# Fitting a nanobody to a DUF4180 protein

The starting design is a 117-residue nanobody (VHH) that sits against helices and adjoining loops of its target, a DUF4180 domain-containing protein from Alphaproteobacteria. Every structure and binding outcome here is a computer prediction, with nothing measured at the bench.

Target sequence: MTHLETLHDTPVLVFEAEGPKLDEHSVNDVLSEAWSADATWLAIPLERLAPGFLDLKTRMAGEVIQKFTNYRVGVAFVGDVTPWTGASTSLRDFVRESNRGRAVWFVLDRAEFEARLADTCASAT

Starting nanobody: QVQLVESGGGLVQAGDSLRLSCAASGRTSSIEVMGWFRQAPGKERERVASIDLADGSTDYADSVKGRFTISRDNAKRTLYLQMNTLKPEDTAVYYCAARRFLRGSYWGQGTQVTVSS

Modelled complex:
Amino acid sequence: MTHLETLHDTPVLVFEAEGPKLDEHSVNDVLSEAWSADATWLAIPLERLAPGFLDLKTRMAGEVIQKFTNYRVGVAFVGDVTPWTGASTSLRDFVRESNRGRAVWFVLDRAEFEARLADTCASAT
Amino acid sequence: QVQLVESGGGLVQAGDSLRLSCAASGRTSSIEVMGWFRQAPGKERERVASIDLADGSTDYADSVKGRFTISRDNAKRTLYLQMNTLKPEDTAVYYCAARRFLRGSYWGQGTQVTVSS
Repeated sequence: MTHLETLHDTPVLVFEAEGPKLDEHSVNDVLSEAWSADATWLAIPLERLAPGFLDLKTRMAGEVIQKFTNYRVGVAFVGDVTPWTGASTSLRDFVRESNRGRAVWFVLDRAEFEARLADTCASAT
Repeated sequence: QVQLVESGGGLVQAGDSLRLSCAASGRTSSIEVMGWFRQAPGKERERVASIDLADGSTDYADSVKGRFTISRDNAKRTLYLQMNTLKPEDTAVYYCAARRFLRGSYWGQGTQVTVSS
């Protein structure tokens, strides 16, 4: 399930913890939903990620994120990723580099996502 | 702002071809991606195809890959969708859409495509 919220003048499609898992196939429905809802950001809790999503060897995250990038939709993955980043240096580096950018974020909770949006909106021209 | 106007829809038989056009006007220079979406009766709007206006890369829904081709003519500010080997399941209203970096979408009003068996 999803609902649309406006956070800091930004329309965000917010994913609830229950619902279909995100993978390289279901991302296509998410893209259609985001564009139809006029959403510029997605907030996706870790519970909505398919098994293997945070395992870089599956290439699932890379494919999904590339689709969001290609369709100019920002995405925030919300939740504690330390169980995965503690086990994978590659994922830790990927999360760190993503978080330095403007379109793909890994944040601990909703409050951190909102704070990042606020900082981005305050700097926008 | 940006205005998008679709044309080229109609009633055709299975196996036929049809070419949709989308004329873009207004402040089009900042658009980064354009695409076609479709909505069949009783279904959600679904992605059909997209083209990145900077590098020309394209993306297609699996159901249309190999049959549909998206393209554009920058001189006329027009987006095209060439639809070959049409099937009854391609019946839908087809919408042209455009987006700038992390901004909302612009939509046309749609053009009806009906494919009879």

Numbering runs sequentially along each chain and follows no antibody scheme. All three binding loops (CDRs) take part, along with the framework.

Binder residues V33, F37, A97, R99 and W107 gather around the target's W35, while the binder's R47, S50 and D59 meet target Y71. Salt bridges join binder E32 and D52 to target R72, and binder D59 to target K67. Each design below makes one mutation in the best design so far.

## The contacts around target W35, Y71 and R72

Q: Would swapping the starting design for the V33L variant improve predicted binding?

A: No, it is a large setback. Binder V33, in CDR1, rests against target W35 and R72. Leucine is also hydrophobic, but it is longer and branches farther from the backbone, and with it the nanobody cannot be placed reliably. The space may be too tight for it.

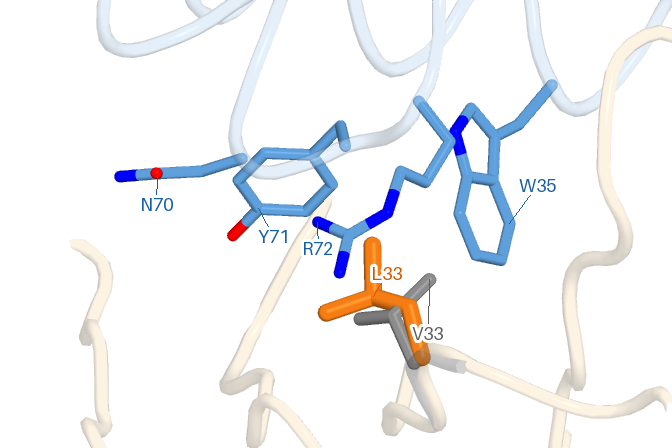
V33L laid onto the earlier pose near target W35, Y71 and R72, with the old side chain gray, the new one orange and target residues blue. Each close-up shows one of several predicted models, with close polar atoms joined by dashes; the text follows the consensus of the predictions, so the two can differ.

Q: Would ordering R99F be expected to give me a better binder than I have now?

A: No, a far worse one. Binder R99, in CDR3, lies against target W35 and R72 and hydrogen-bonds to the backbone of target A39. Phenylalanine has no side-chain donor for that bond, which may be why no convincing binding arrangement emerges.

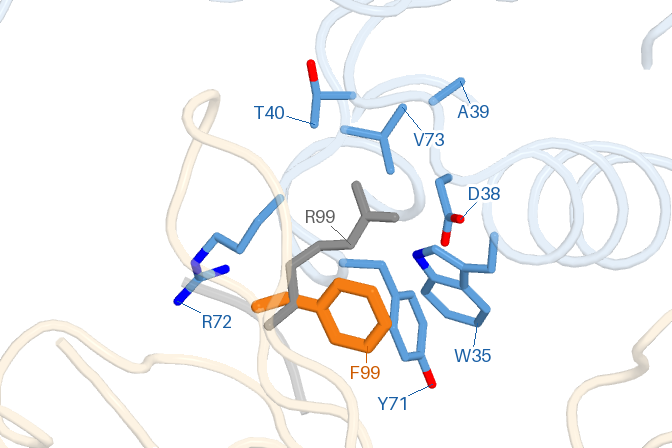
R99F among target W35, A39 and R72.

Q: Up, down or flat: predicted binding after V33Y?

A: Sharply down. Where valine fits against target W35 and R72, tyrosine brings a large ring and a hydroxyl, and the nanobody's placement becomes uncertain. As with leucine, crowding is a plausible cause.

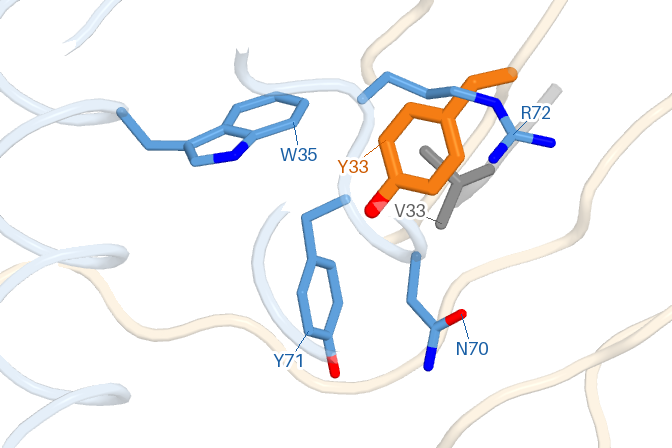
V33Y beside target W35, Y71 and R72.

Q: Does R99S leave modelled binding better or worse than in the best design so far?

A: Much worse, and no dependable complex results. Serine can donate a hydrogen bond, but it is probably too short to reach the backbone of target A39 or to cover target W35 and R72 as arginine does.

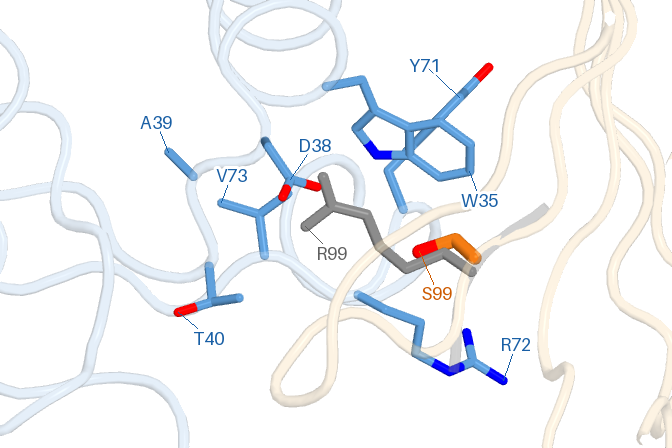
R99S superimposed on the earlier pose, with target W35, A39 and R72.

Q: Would switching to the D59P variant improve our predicted hold on the target?

A: No, it is a major setback. Binder D59, in CDR2, forms a salt bridge with target K67 and both touches and hydrogen-bonds to target Y71. Proline's side chain can make neither polar interaction, and it also constrains the backbone. Either effect could explain why the variant has no clear docking position.

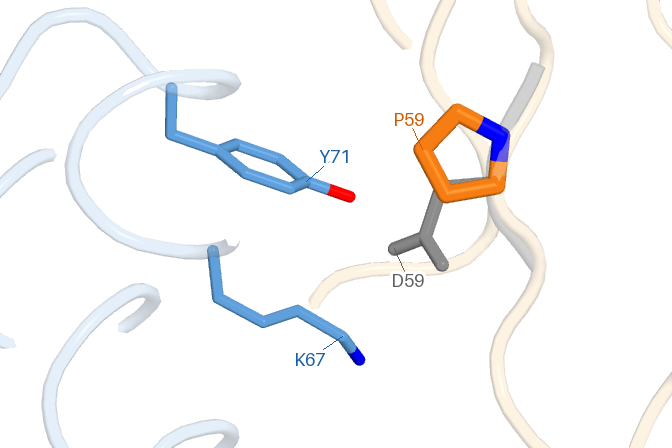
D59P overlaid on the earlier pose, with target K67 and Y71.

Q: If I order R99Y, should I expect a better binder?

A: No, expect a far worse one. Tyrosine offers both bulk and a hydrogen-bond donor, yet it yields no trustworthy complex. Its rigid ring presumably cannot follow arginine's path past target W35 and R72 to the A39 backbone.

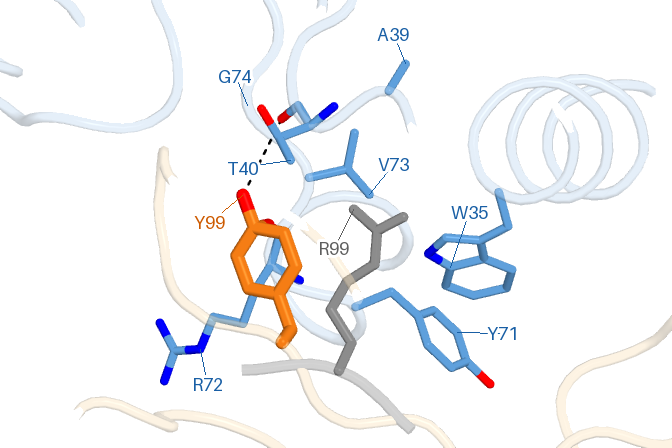
R99Y with target W35, A39, R72 and G74.

Q: Does computed binding go up, down or stay flat after R99N?

A: Down, by a wide margin, with the nanobody's position unresolved. Asparagine is polar but much shorter than arginine. Taken with the other replacements, this suggests that contacting target W35, R72 and A39 together takes length, flexibility and a donor at the tip. The starting design remains the best so far.

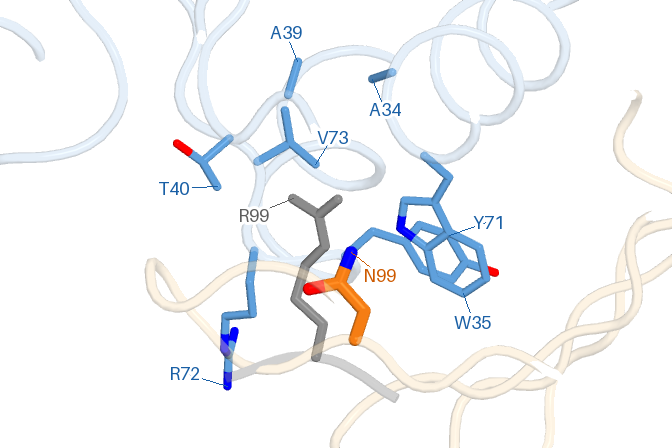
R99N with target A34, W35, A39 and R72.

## CDR2 and CDR1 beside target Y71 and R72

Q: Is A54L predicted to bind better or worse than the best design so far?

A: Better, and A54L is carried forward. Alanine at this CDR2 position has no consistent contact with the target, whereas leucine just grazes target R72. Binder R99 also gains a hydrogen bond to that arginine's backbone. The longer side chain may help settle this edge of the interface, though so light a touch is only a partial explanation.

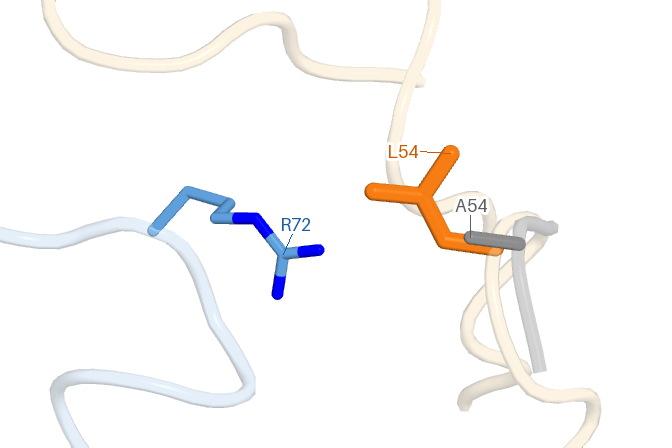
A54L next to target R72.

Q: With A54L in place, would adding V33L improve predicted binding?

A: No, it is a severe setback again. Valine's contacts with target W35 and R72 give way to a complex that cannot be modelled with confidence. The CDR2 mutation apparently makes no extra room here.

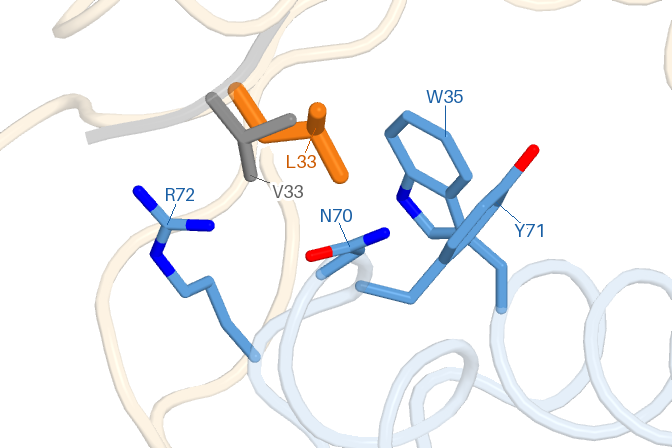
V33L with target W35, N70, Y71 and R72.

Q: Would ordering S50F get me a stronger predicted binder?

A: No, a weaker one. Binder S50, in CDR2, sits against target Y71 and hydrogen-bonds to it. Phenylalanine still touches Y71 and also reaches target W35, but it gives up the hydrogen bond. The added hydrophobic contact seems not to repay the lost bond or the cost of fitting a ring.

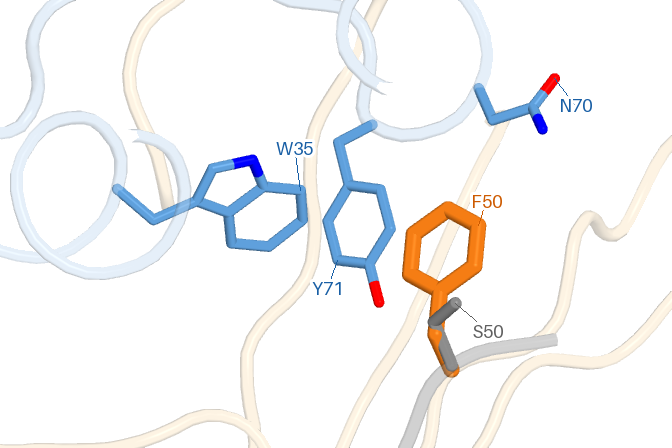
S50F near target W35, N70 and Y71.

Q: Up, down or flat: modelled binding after D52S?

A: Far down. Binder D52, in CDR2, makes a salt bridge with target R72. With neutral serine there, the nanobody finds no reliable position, which suggests that a hydroxyl cannot stand in for the negative charge.

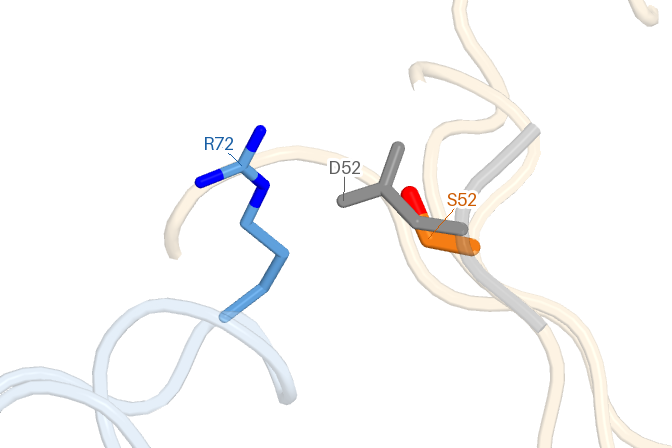
D52S beside target R72.

Q: Does V33P make predicted binding better or worse?

A: Much worse. Proline keeps neither of valine's contacts with target W35 and R72, and the nanobody shifts. Binder M34 now meets target W35 and Y71, and binder S50 meets W35. However, the salt bridge from binder E32 to target R72 breaks, and binder R47 lets go of target N28. Since proline is small, valine's particular shape probably matters as well as its size. The best design so far still carries only A54L.

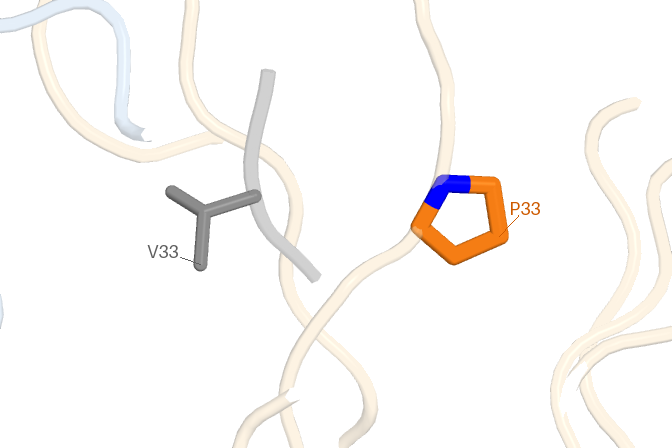
V33P with the old binder laid onto the new pose and no target residue near enough to draw.

## CDR3 and neighbouring CDR1

Q: Would swapping the best design so far for its R103E variant improve computed binding?

A: Yes, it is an improvement, and R103E joins A54L. Both side chains at this CDR3 position only brush target T40, and binder R99 loses its hydrogen bond to the backbone of target R72, so the contacts do not explain the gain. The charge reversal may suit a target surface bearing K67, R72 and R102.

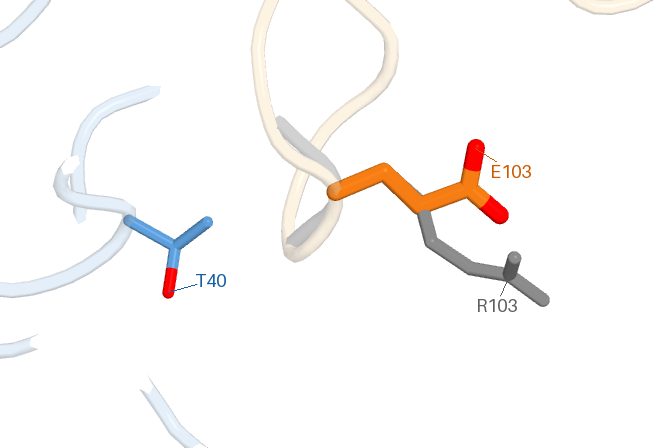
R103E next to target T40.

Q: Should I expect a better binder if I order G104R?

A: No, a roughly equivalent one, so the mutation is not kept. Glycine in CDR3 skims target D38 and T40, while arginine lies against D38 without forming a salt bridge. Binder L102 gains contact with target V73 and A103, but binder R99 and F101 stop resting on target R72, and F101 also leaves target A103. These gains and losses appear to cancel.

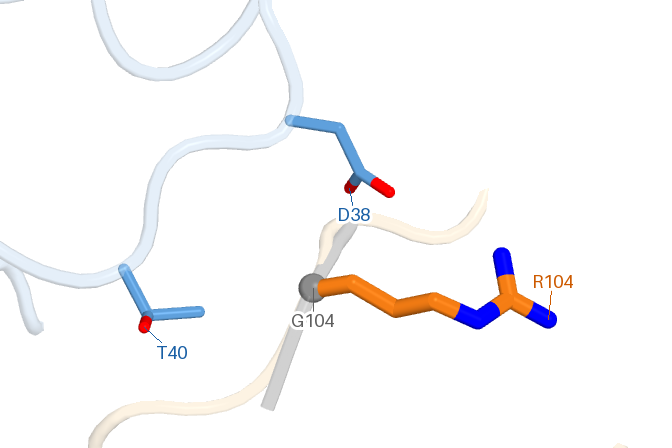
G104R alongside target D38 and T40.

Q: Up, down or flat: predicted binding when V33L is added to A54L and R103E?

A: Steeply down. Once more, replacing the valine that touches target W35 and R72 leaves no credible complex. The same result in three backgrounds points to a local problem of fit.

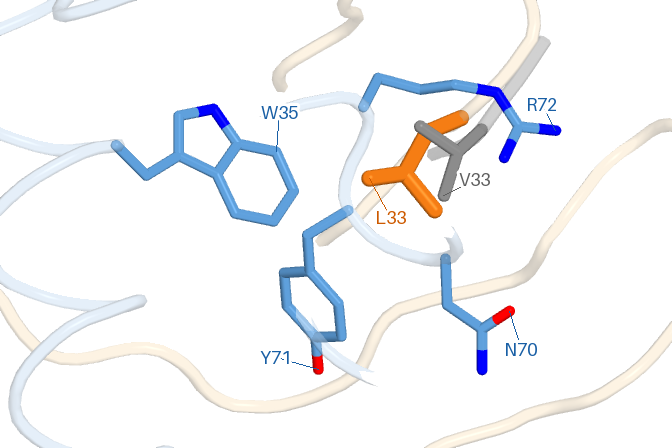
V33L shown against target W35, Y71 and R72.

Q: Is binding expected to be better or worse with E32S?

A: Far worse. Binder E32, in CDR1, lies along target R72 and forms a salt bridge with it. Serine lacks both the reach and the charge, and the docking becomes uncertain. Together with D52S, this suggests that target R72 needs both of its acidic partners.

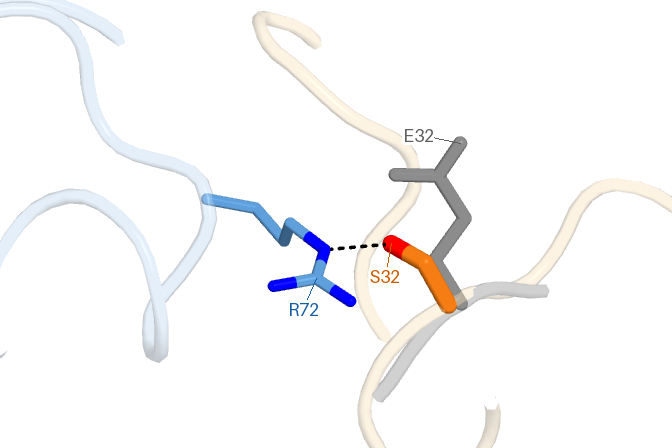
E32S near target R72.

Q: Would moving to the R100G variant improve predicted binding?

A: Yes, it is an improvement, and R100G is kept with A54L and R103E. This CDR3 position has only marginal contact with target R72 before and after, so the contacts offer no explanation. Removing a positive charge near that arginine could ease repulsion, or glycine could let the loop bend more comfortably.

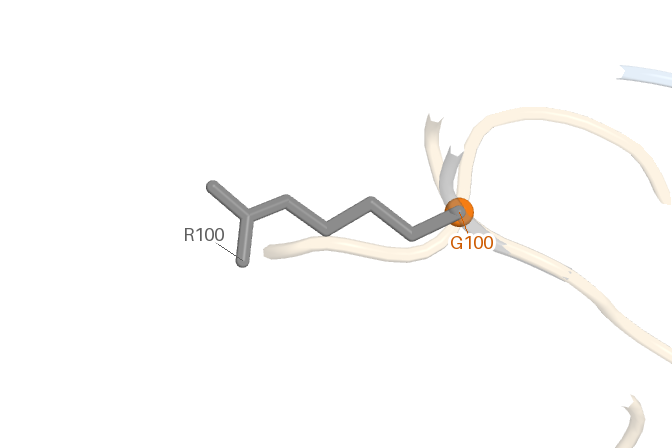
R100G, with no target residue close enough to be shown.

Q: Would ordering A97S give me a better predicted binder than I have now?

A: No, a much worse one. Binder A97, in CDR3, touches target W35, and serine keeps that contact while adding a hydrogen bond to it. Binder R45 and R99 gain hydrogen bonds to the backbones of target S36 and Y71, respectively, and binder S50 reaches W35. However, binder R47 loses its packing and hydrogen bond with target N28, along with its backbone hydrogen bond to target S32. A hydroxyl in this largely hydrophobic cluster may disturb the wider fit by more than the new bonds are worth.

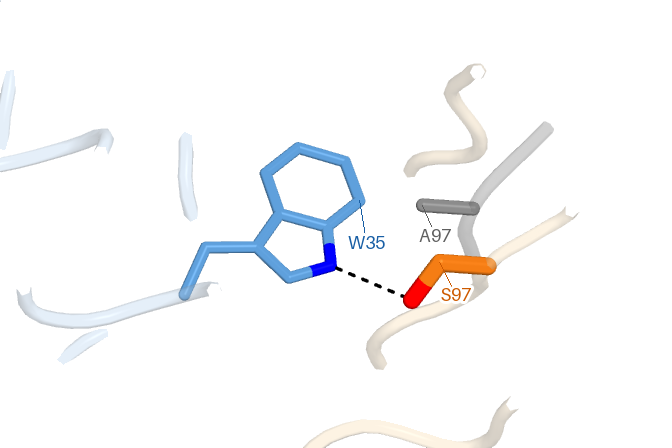
A97S beside target W35.

## The interface as a whole

The best design overall carries A54L, R100G and R103E. It is predicted to bind far better than the starting nanobody, and its interface is modelled with confidence.

Final nanobody: QVQLVESGGGLVQAGDSLRLSCAASGRTSSIEVMGWFRQAPGKERERVASIDLLDGSTDYADSVKGRFTISRDNAKRTLYLQMNTLKPEDTAVYYCAARGFLEGSYWGQGTQVTVSS

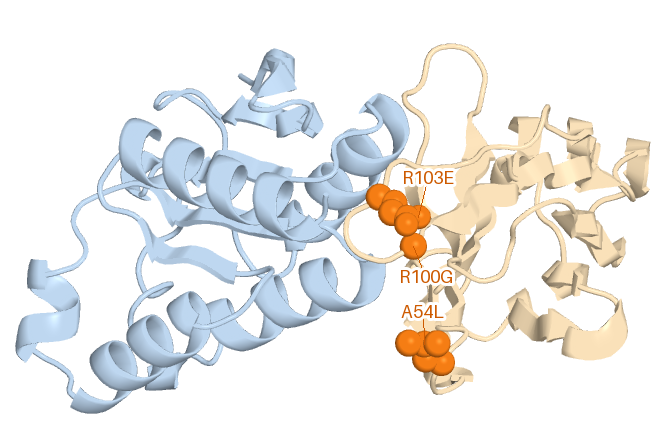
The whole final complex, with the target pale blue, the binder pale orange and the side chains that differ from the start as orange spheres.

The predictions favor a close, mostly hydrophobic fit around target W35, built from binder V33, F37, A97 and W107. Position 33 prefers valine to leucine, tyrosine or proline, and position 97 prefers alanine to serine. Binder R99 covers W35 while reaching the backbone of target A39, and none of the aromatic or short polar replacements tried can substitute for it.

Beside that cluster, the predictions favor acidic side chains at binder positions 32 and 52 for target R72, a small hydroxyl at 50 for target Y71, and aspartate at 59 for target K67 and Y71. Binder R47, F101, L102 and S105 extend the contact surface, although they, like F37 and W107, are not tested by mutation.

The predicted gains come at lightly touching edges of the binder: leucine at 54, and glycine and glutamate in place of the arginines at 100 and 103. The changes to avoid are extra bulk at 33 or 50, proline at 33 or 59, a hydroxyl at 97, and the loss of R99 or of either acid facing target R72.